# Antibody Fv edits against archaeal eS24

## The target and its site

The target was the small ribosomal subunit protein eS24 from Archaea, possibly as a single domain of a longer chain. The binder was an antibody Fv, with heavy-chain residues marked H: and light-chain residues marked L:, numbered sequentially along each chain. Every structure and every verdict on binding below was computed from a modelled interface; none was measured.

Target sequence: MNLEILDVRENNLIGRKEVRFRVLHEGRPTPTIESVKKALSAKLSSPLDSTIVVGLWSESGRPVTNGYARIYPSRKEAEFYEPEHTLRLNLPKEERAKALEELKRIRTERKAARRR

Starting binder: VH: QVQLTESGPGLVAPSQSLSITCTVSGFSDSWNYDHWVRQPPGKGLEWLVVITLFGTTSYNSALKSRLSISKDNSKSQVFLKMNSLQTDDTAMYYCARGFSMDYWGQGTTLTVSS VL: DIELTQSPATLSVTPGDSVSLSCRASQSVYESLHWYQQKSHESPRLLIKYADFLESGIPSRFSGSGSGTDFTLSINSVETEDFGMYFCQQSVSYPYTFGGGTKLEIK

Computed backbone of the complex, before any changes:
Amino acid sequence: MNLEILDVRENNLIGRKEVRFRVLHEGRPTPTIESVKKALSAKLSSPLDSTIVVGLWSESGRPVTNGYARIYPSRKEAEFYEPEHTLRLNLPKEERAKALEELKRIRTERKAARRR
Amino acid sequence: QVQLTESGPGLVAPSQSLSITCTVSGFSDSWNYDHWVRQPPGKGLEWLVVITLFGTTSYNSALKSRLSISKDNSKSQVFLKMNSLQTDDTAMYYCARGFSMDYWGQGTTLTVSS
Amino acid sequence: DIELTQSPATLSVTPGDSVSLSCRASQSVYESLHWYQQKSHESPRLLIKYADFLESGIPSRFSGSGSGTDFTLSINSVETEDFGMYFCQQSVSYPYTFGGGTKLEIK
Repeated sequence: MNLEILDVRENNLIGRKEVRFRVLHEGRPTPTIESVKKALSAKLSSPLDSTIVVGLWSESGRPVTNGYARIYPSRKEAEFYEPEHTLRLNLPKEERAKALEELKRIRTERKAARRR
Repeated sequence: QVQLTESGPGLVAPSQSLSITCTVSGFSDSWNYDHWVRQPPGKGLEWLVVITLFGTTSYNSALKSRLSISKDNSKSQVFLKMNSLQTDDTAMYYCARGFSMDYWGQGTTLTVSS
Repeated sequence: DIELTQSPATLSVTPGDSVSLSCRASQSVYESLHWYQQKSHESPRLLIKYADFLESGIPSRFSGSGSGTDFTLSINSVETEDFGMYFCQQSVSYPYTFGGGTKLEIK
């Protein structure tokens, strides 16, 4: 993954970094939030669970995706300041898989109940 | 290049206090997480404490009552203090920088002996 | 505390062999697992961060894999400079903890 940091603003009032970046992905599909989080965390040596990708948007017809992330000193600060939907999109792969399995189980139970 | 250098007293008597200084030189893109880690002779690594650029600290709970960490960003120095030393505090003490401890000092030996 | 169990404790190999070192966590650490090398009388050196990201300047014969509780450090064609201790470390919860290490030694 070719990830370029465009701008870093340090918000010292709440203790986070606000990062604008760009991913060049020639010949590859648009990057996922999960892959971007790992690349950012590795590049900046920041905590993975508090490196929050807020948004990704691809440039039409180009192998370029622009992004915005907010990076906290720990998960506690990220959970305090970030909206729930942003945190949900940034869940670890294991937690997303668990949430999906639970949803599938609920749908199966609803379907069985309706037949009765 | 980022270089870390620890300096400390070397030999200390039991019940006394340790003060170690980590001096950081060079440029790094890494976010400034500064850790202290120790290694008893012939044994594994034990994480002690971290301080962030913003002054947020987290301590190894087993040692929290005896440890303090502080930093002076103007001098690029990080300080570890440990009270009530015992012989089992004998170890190599390292400072490290980066959340994933990307850069390590060479270490300073502490011996706690009568 | 999250306990990290490394196996084997010692691995004896001939240069040119390929090896895998295991690290198992007592609970999920997601992908927040890092690998360090420590040669005799030296400081630890970061090899792999976040399970599979190779640190700049580390030879490509080193690679990492895993997530959750089971992690592997692989060395493809061991070289003589690779002998030493290898530690895994989790950065999910305080206190951060290290595994007990695997010693890689010449057969």

The heavy chain faced the target's strand residues around Glu10 to Lys17, the loop from Ser45 to Pro47, and Pro73. The light chain covered a helix carrying Lys38, Ala39, Ser41 and Ala42, and reached Pro92, Glu94 and Glu95. The site therefore mixed charged patches with small, greasy ones. Each design below was compared with the working design, meaning the best one so far.

## H:S30T and L:F53E

H:Ser30, in CDR-H1, only grazed the target's Leu44 and Ser45. L:Phe53, in CDR-L2, lay against Lys38, Ala39 and Ala42. It would seem that this pair of edits left predicted affinity for the target much lower, so the working design stayed as it was. The model gave no dependable placement for either new residue. Glutamate could in principle attract Lys38, but it probably gave up the nonpolar cover over the two alanines.

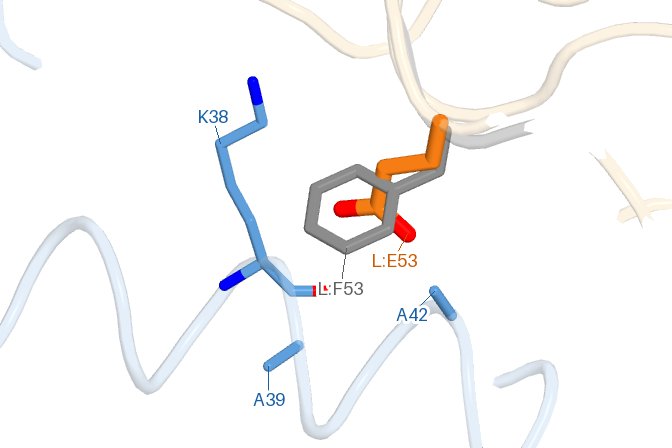
Close-up of L:F53E laid onto the earlier design's pose, with the old side chain gray, the new one orange and the target's Lys38, Ala39 and Ala42 blue. These views use one predicted model apiece and draw its polar contacts as dashes; some don't hold up in repeat predictions, and the text doesn't count them.

## H:L53V, H:F99L and H:S100N

H:Leu53 (CDR-H2) touched Glu10 lightly. In CDR-H3, H:Phe99 bonded to Ser45 through its backbone and set its ring on Ser46 and Pro47, while H:Ser100 hydrogen-bonded to Ser45 through both backbone and side chain. For these three edits together, predicted binding to the target was far lower, and none was kept. No reliable contacts were modelled, so the loss cannot be assigned to one edit. Losing the aromatic ring beside Pro47 may have contributed.

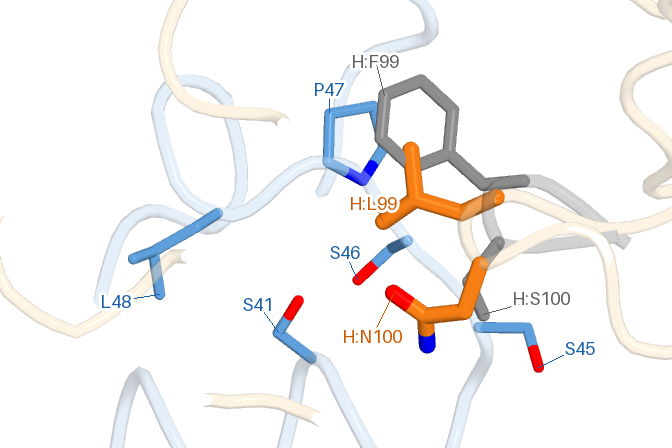
Close-up of H:F99L and H:S100N, with the target's Ser41, Ser45, Ser46, Pro47 and Leu48.

## H:S30D, H:F54Y and H:F99L

This design changed H:Ser30 again, along with H:Phe54 in CDR-H2, which packed on Asn12 and Gly15, and H:Phe99, still seated on Ser46 and Pro47. If these edits are applied to the binder, binding is predicted to go down sharply; the working design was unchanged. Again the model offered no trustworthy interface. H:F99L was common to this design and the previous one, which makes it a suspect but not a proven cause.

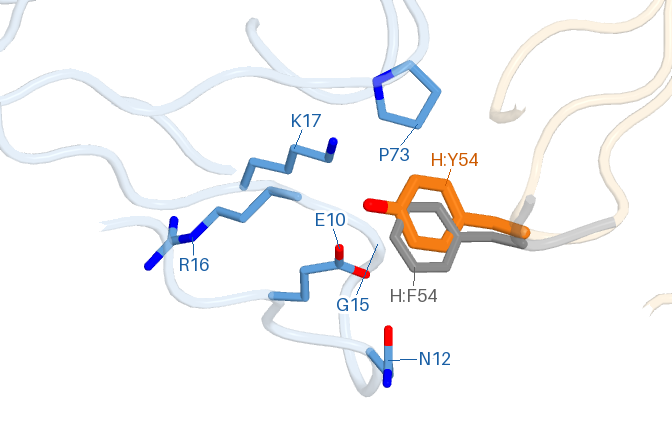
Close-up of H:F54Y laid onto the earlier design's pose, with the target's Glu10, Asn12, Gly15, Arg16, Lys17 and Pro73.

## H:D102Q and L:Y50R

H:Asp102, in CDR-H3, hydrogen-bonded to Ser45. L:Tyr50, in CDR-L2, packed on Ser41, Ala42 and Leu48, and its side chain bonded to the backbone of Ser46 and Leu48. Introduced into the binder, the two edits gave a predicted affinity that was badly compromised, and they were dropped. Neither new residue was placed with confidence. An arginine near Lys38 probably adds charge repulsion, though the two edits were not separated.

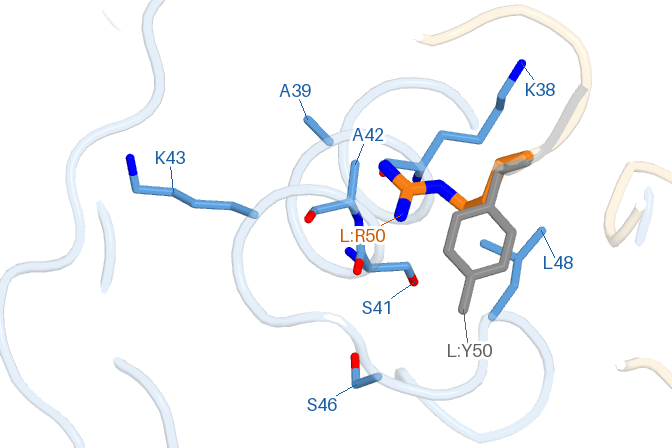
Close-up of L:Y50R laid onto the earlier design's pose, with the target's Lys38, Ala39, Ser41, Ala42, Lys43, Ser46 and Leu48.

## H:S30T

Here H:S30T was tried alone, replacing the serine that grazed Leu44 and Ser45. It would seem that H:S30T left predicted affinity for the target higher, and it was carried forward. The threonine still made only light contact, now reaching Lys17 as well. Elsewhere, H:Thr52 gained packing on Pro73 and L:Tyr30 lost its packing on Pro92. The extra methyl group may help a little, but such small contacts hardly explain the gain.

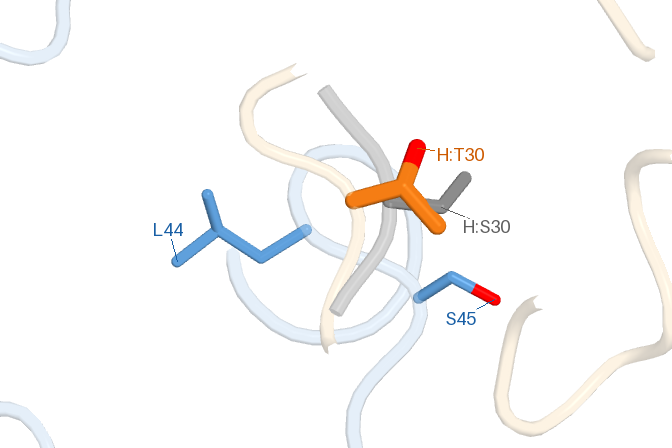
Close-up of H:S30T, with the target's Leu44 and Ser45.

## H:F54D and H:D102E

In the new working design, H:Phe54 packed on Asn12, Gly15 and Arg16, and H:Asp102 kept its hydrogen bond to Ser45. For H:F54D with H:D102E, predicted binding to the target was far lower, so both were discarded. No settled contacts were modelled for either. Aspartate could have suited Arg16 by charge, but it is much smaller than phenylalanine and probably lost the packing; the longer acid at 102 may also have mattered.

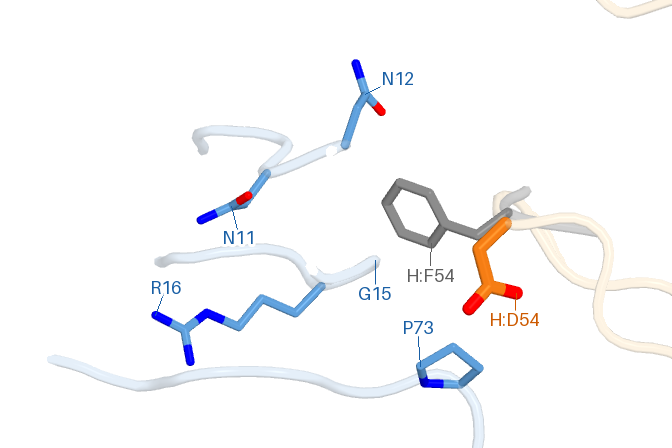
Close-up of H:F54D laid onto the earlier design's pose, with the target's Asn11, Asn12, Gly15, Arg16 and Pro73.

## H:F99W

This single edit enlarged the ring that sat on Ser46 and Pro47, next to the backbone bonds with Ser45. If H:F99W is applied to the binder, binding is predicted to go down sharply, and the phenylalanine was retained. The model could not place the tryptophan convincingly. Since aromaticity was preserved, the larger size is the likelier problem.

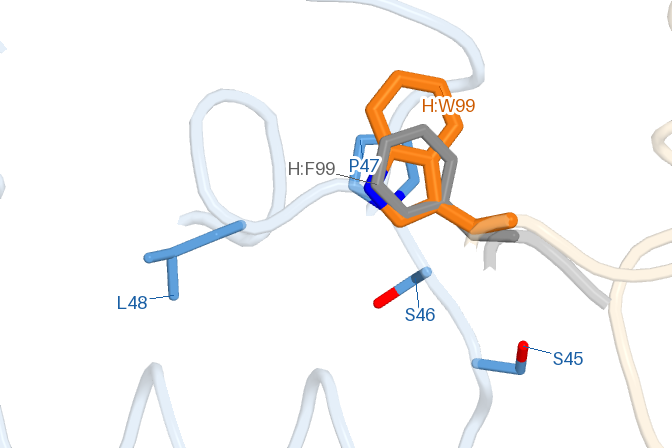
Close-up of H:F99W, with the target's Ser45, Ser46, Pro47 and Leu48.

## H:D102L

This edit, also made alone, replaced the aspartate that hydrogen-bonded to Ser45. Introduced into the binder, H:D102L gave a predicted affinity that was severely compromised, and it was not kept. No dependable contact was modelled for the leucine. Its side chain cannot form a hydrogen bond, which probably left the polar Ser45 without its partner.

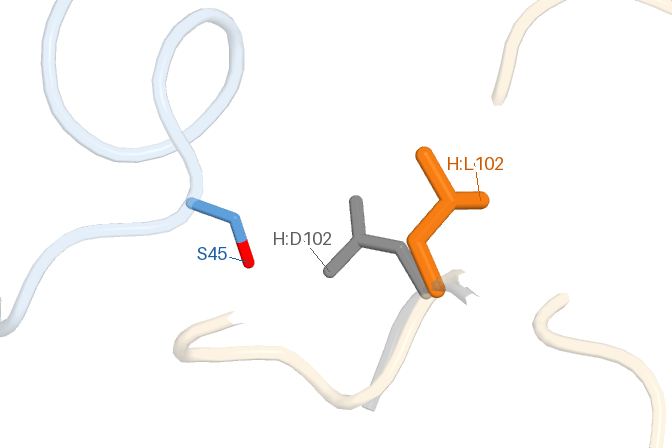
Close-up of H:D102L laid onto the earlier design's pose, with the target's Ser45.

## H:Y33F, H:L53P and H:G98L

H:Tyr33 (CDR-H1) packed on Pro47 and bonded through its side chain to the backbone of Pro73. H:Leu53 packed on Glu10, and H:Gly98 (CDR-H3) just brushed Ser45. It would seem that these edits left predicted affinity for the target far higher, and all three were carried forward. H:Phe33 packed on both prolines without the hydrogen bond, H:Pro53 moved to light contact with Pro73, and H:Leu98 packed on Ser45. More nonpolar surface near the prolines is a plausible reason, but the edits' shares are unknown.

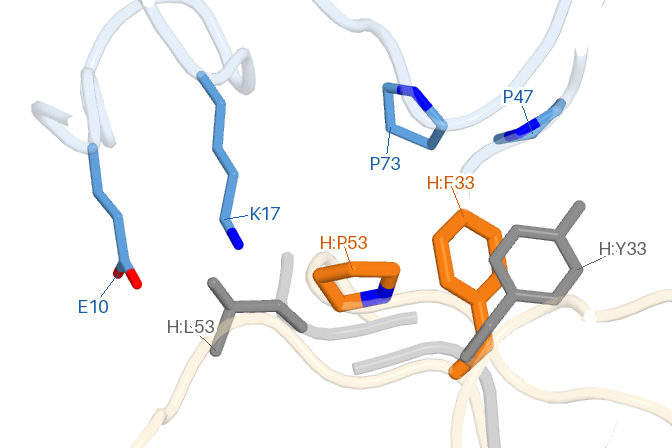
Close-up of H:Y33F and H:L53P, with the target's Glu10, Lys17, Pro47 and Pro73.

## H:W31Q, H:F99Q and L:Y50L

H:Trp31, in CDR-H1, spread over Glu10, Arg16, Lys17, Ile71, Tyr72 and Pro73. H:Phe99 and L:Tyr50 held their places on the Ser45 to Leu48 loop, the tyrosine also touching Lys38. For this trio, predicted binding to the target was far lower, and the working design stood. H:Gln31 kept only a faint touch on Glu10. H:Gln99 and L:Leu50 still packed, but the leucine's side chain could no longer bond to Ser46. The shrunken contact at 31 is the most visible loss, though not an isolated one.

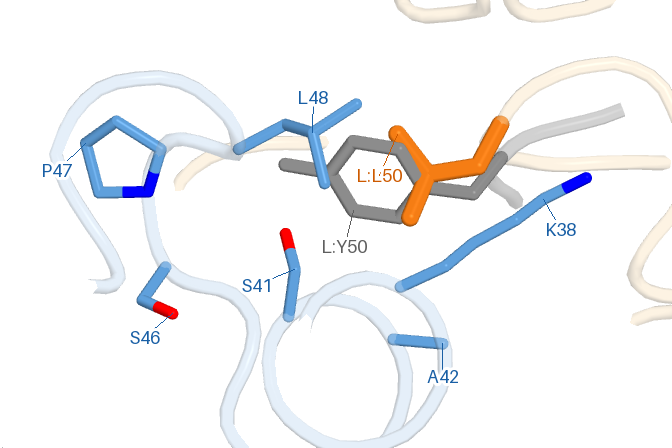
Close-up of L:Y50L, with the target's Lys38, Ser41, Ala42, Ser46, Pro47 and Leu48.

## H:L98T and L:F53V

H:Leu98 packed on Ser45, and L:Phe53 on Lys38, Ala39 and Ala42. If these edits are applied to the binder, binding is predicted to stay about flat; they were not carried forward. H:Thr98 only skimmed Ser45, and L:Val53 kept Ala42 alone. Valine is smaller but still nonpolar, which may be why the loss of contact cost little.

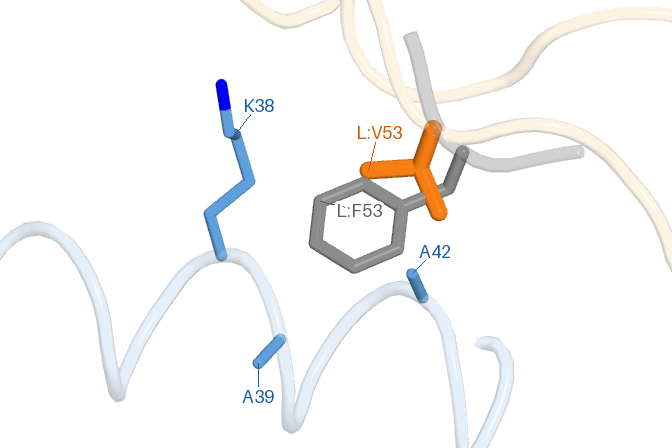
Close-up of L:F53V, with the target's Lys38, Ala39 and Ala42.

## H:D29S and H:F99V

H:Asp29, in CDR-H1, formed a salt bridge with Lys17 despite sitting near the like-charged Glu10. H:Phe99 was again the second site. Introduced into the binder, the two edits gave a predicted affinity that was compromised, and neither was kept. H:Ser29 bonded to Glu10 instead, while H:Val99 still packed on Ser45, Ser46 and Pro47. Losing the charge pair with Lys17 is a likely factor, alongside the missing ring.

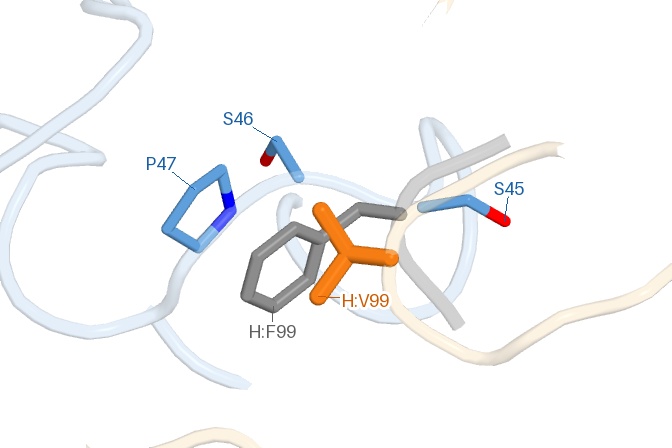
Close-up of H:F99V, with the target's Ser45, Ser46 and Pro47.

## H:T30H, H:F99N and L:Y50N

By now H:Thr30 hydrogen-bonded to Glu10; H:Phe99 and L:Tyr50 were as before. It would seem that these edits left predicted affinity for the target much lower, and the working design was untouched. H:His30 found no lasting partner, H:Asn99 kept its backbone bonding and some packing, and L:Asn50 was reduced to a hydrogen bond with Ser41. Small polar side chains probably cover this loop poorly, though the three effects cannot be split.

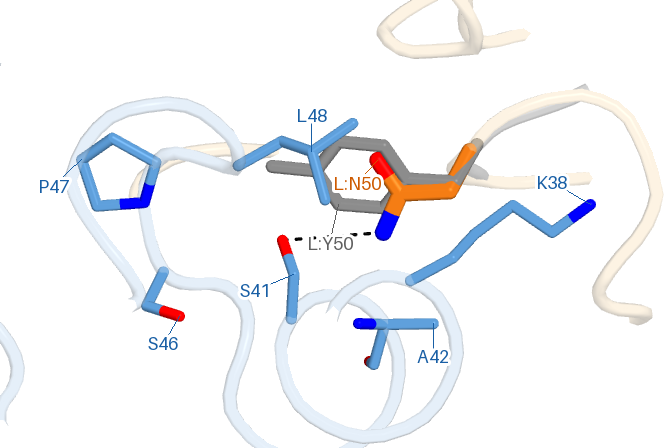
Close-up of L:Y50N, with the target's Lys38, Ser41, Ala42, Ser46, Pro47 and Leu48.

## H:F54R and H:S100T

H:Phe54 now packed on Gly15 and Pro73, and H:Ser100 bonded to Ser45 through backbone and side chain. For these two edits, predicted binding to the target was higher, and both were carried forward. H:Arg54 formed a salt bridge with Glu77, bonded to the backbone of Ile14, and packed on Ile14, Gly15 and Pro73. H:Thr100 kept one hydrogen bond to Ser45. The new charge pair with Glu77 is the likeliest source of the gain, but H:S100T was not tested apart.

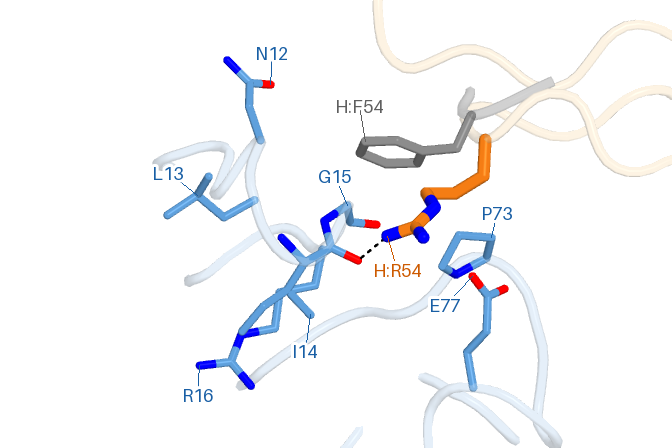
Close-up of H:F54R, with the target's Asn12, Leu13, Ile14, Gly15, Arg16, Pro73 and Glu77.

## H:W31F, H:F33Y and H:T52D

H:Trp31 packed on Glu10, Lys17, Ile71, Tyr72 and Pro73 and bonded to the backbone of Gly15. H:Phe33 sat on Pro47 and Pro73, and H:Thr52 skimmed Pro73. If these edits are applied to the binder, binding is predicted to stay roughly flat, and they were not adopted. H:Phe31 kept much of the packing but lost the bond to Gly15, H:Tyr33 regained one to the backbone of Pro73, and H:Asp52 changed little. Those two shifts may have offset each other.

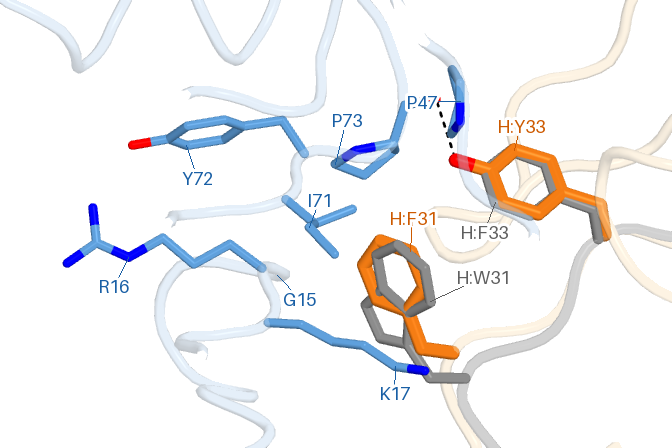
Close-up of H:W31F and H:F33Y, with the target's Gly15, Arg16, Lys17, Pro47, Ile71, Tyr72 and Pro73.

## The final design

The best design was the one that gained H:F54R and H:S100T, on top of H:S30T, H:Y33F, H:L53P and H:G98L. Its predicted binding was far better than the starting binder's.

Final binder: VH: QVQLTESGPGLVAPSQSLSITCTVSGFSDTWNFDHWVRQPPGKGLEWLVVITPRGTTSYNSALKSRLSISKDNSKSQVFLKMNSLQTDDTAMYYCARLFTMDYWGQGTTLTVSS VL: DIELTQSPATLSVTPGDSVSLSCRASQSVYESLHWYQQKSHESPRLLIKYADFLESGIPSRFSGSGSGTDFTLSINSVETEDFGMYFCQQSVSYPYTFGGGTKLEIK

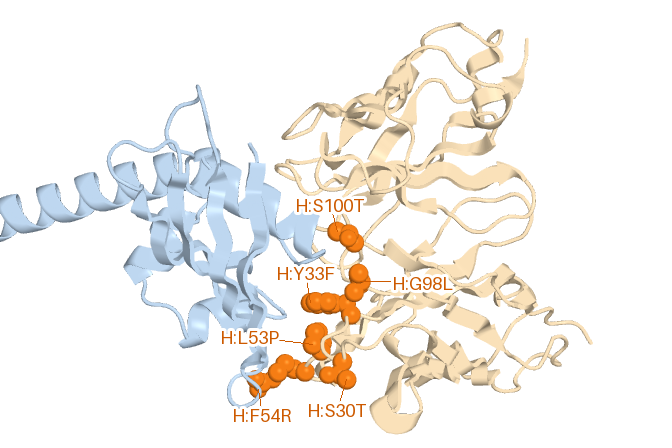
The whole final complex, with the target pale blue, the binder pale orange, and the side chains that differ from the start shown as orange spheres.

## What this target wants from a binder

The predictions favor a phenylalanine at H:99, against Ser46 and Pro47. Tryptophan failed there alone; leucine, glutamine, valine and asparagine appeared only in designs that lost, always with other edits. They also favor aspartate at H:102 to bond Ser45: leucine failed alone, and glutamine and glutamate failed in company.

Around the strands and Pro73, a broad aromatic suits H:31, where phenylalanine came out level with tryptophan in a mixed design and glutamine was in a losing one. H:33 accepts phenylalanine or tyrosine. Arginine at H:54 looks useful for reaching Glu77, and aspartate at H:29 for pairing with Lys17, though neither was isolated. Threonine at H:30 is a modest choice supported by a test of its own.

On the helix, L:53 favors a nonpolar side chain: valine held level in a paired design, while glutamate lost beside H:S30T, an edit that later helped alone. Tyrosine at L:50 is the safest choice, since arginine, leucine and asparagine all appeared in losing combinations. L:Glu31 and L:Asp52, never edited, both paired with Lys38 in the final model and are best left acidic. In general, avoid trading ring packing for small polar groups near Pro47, or placing added positive charge beside Lys38.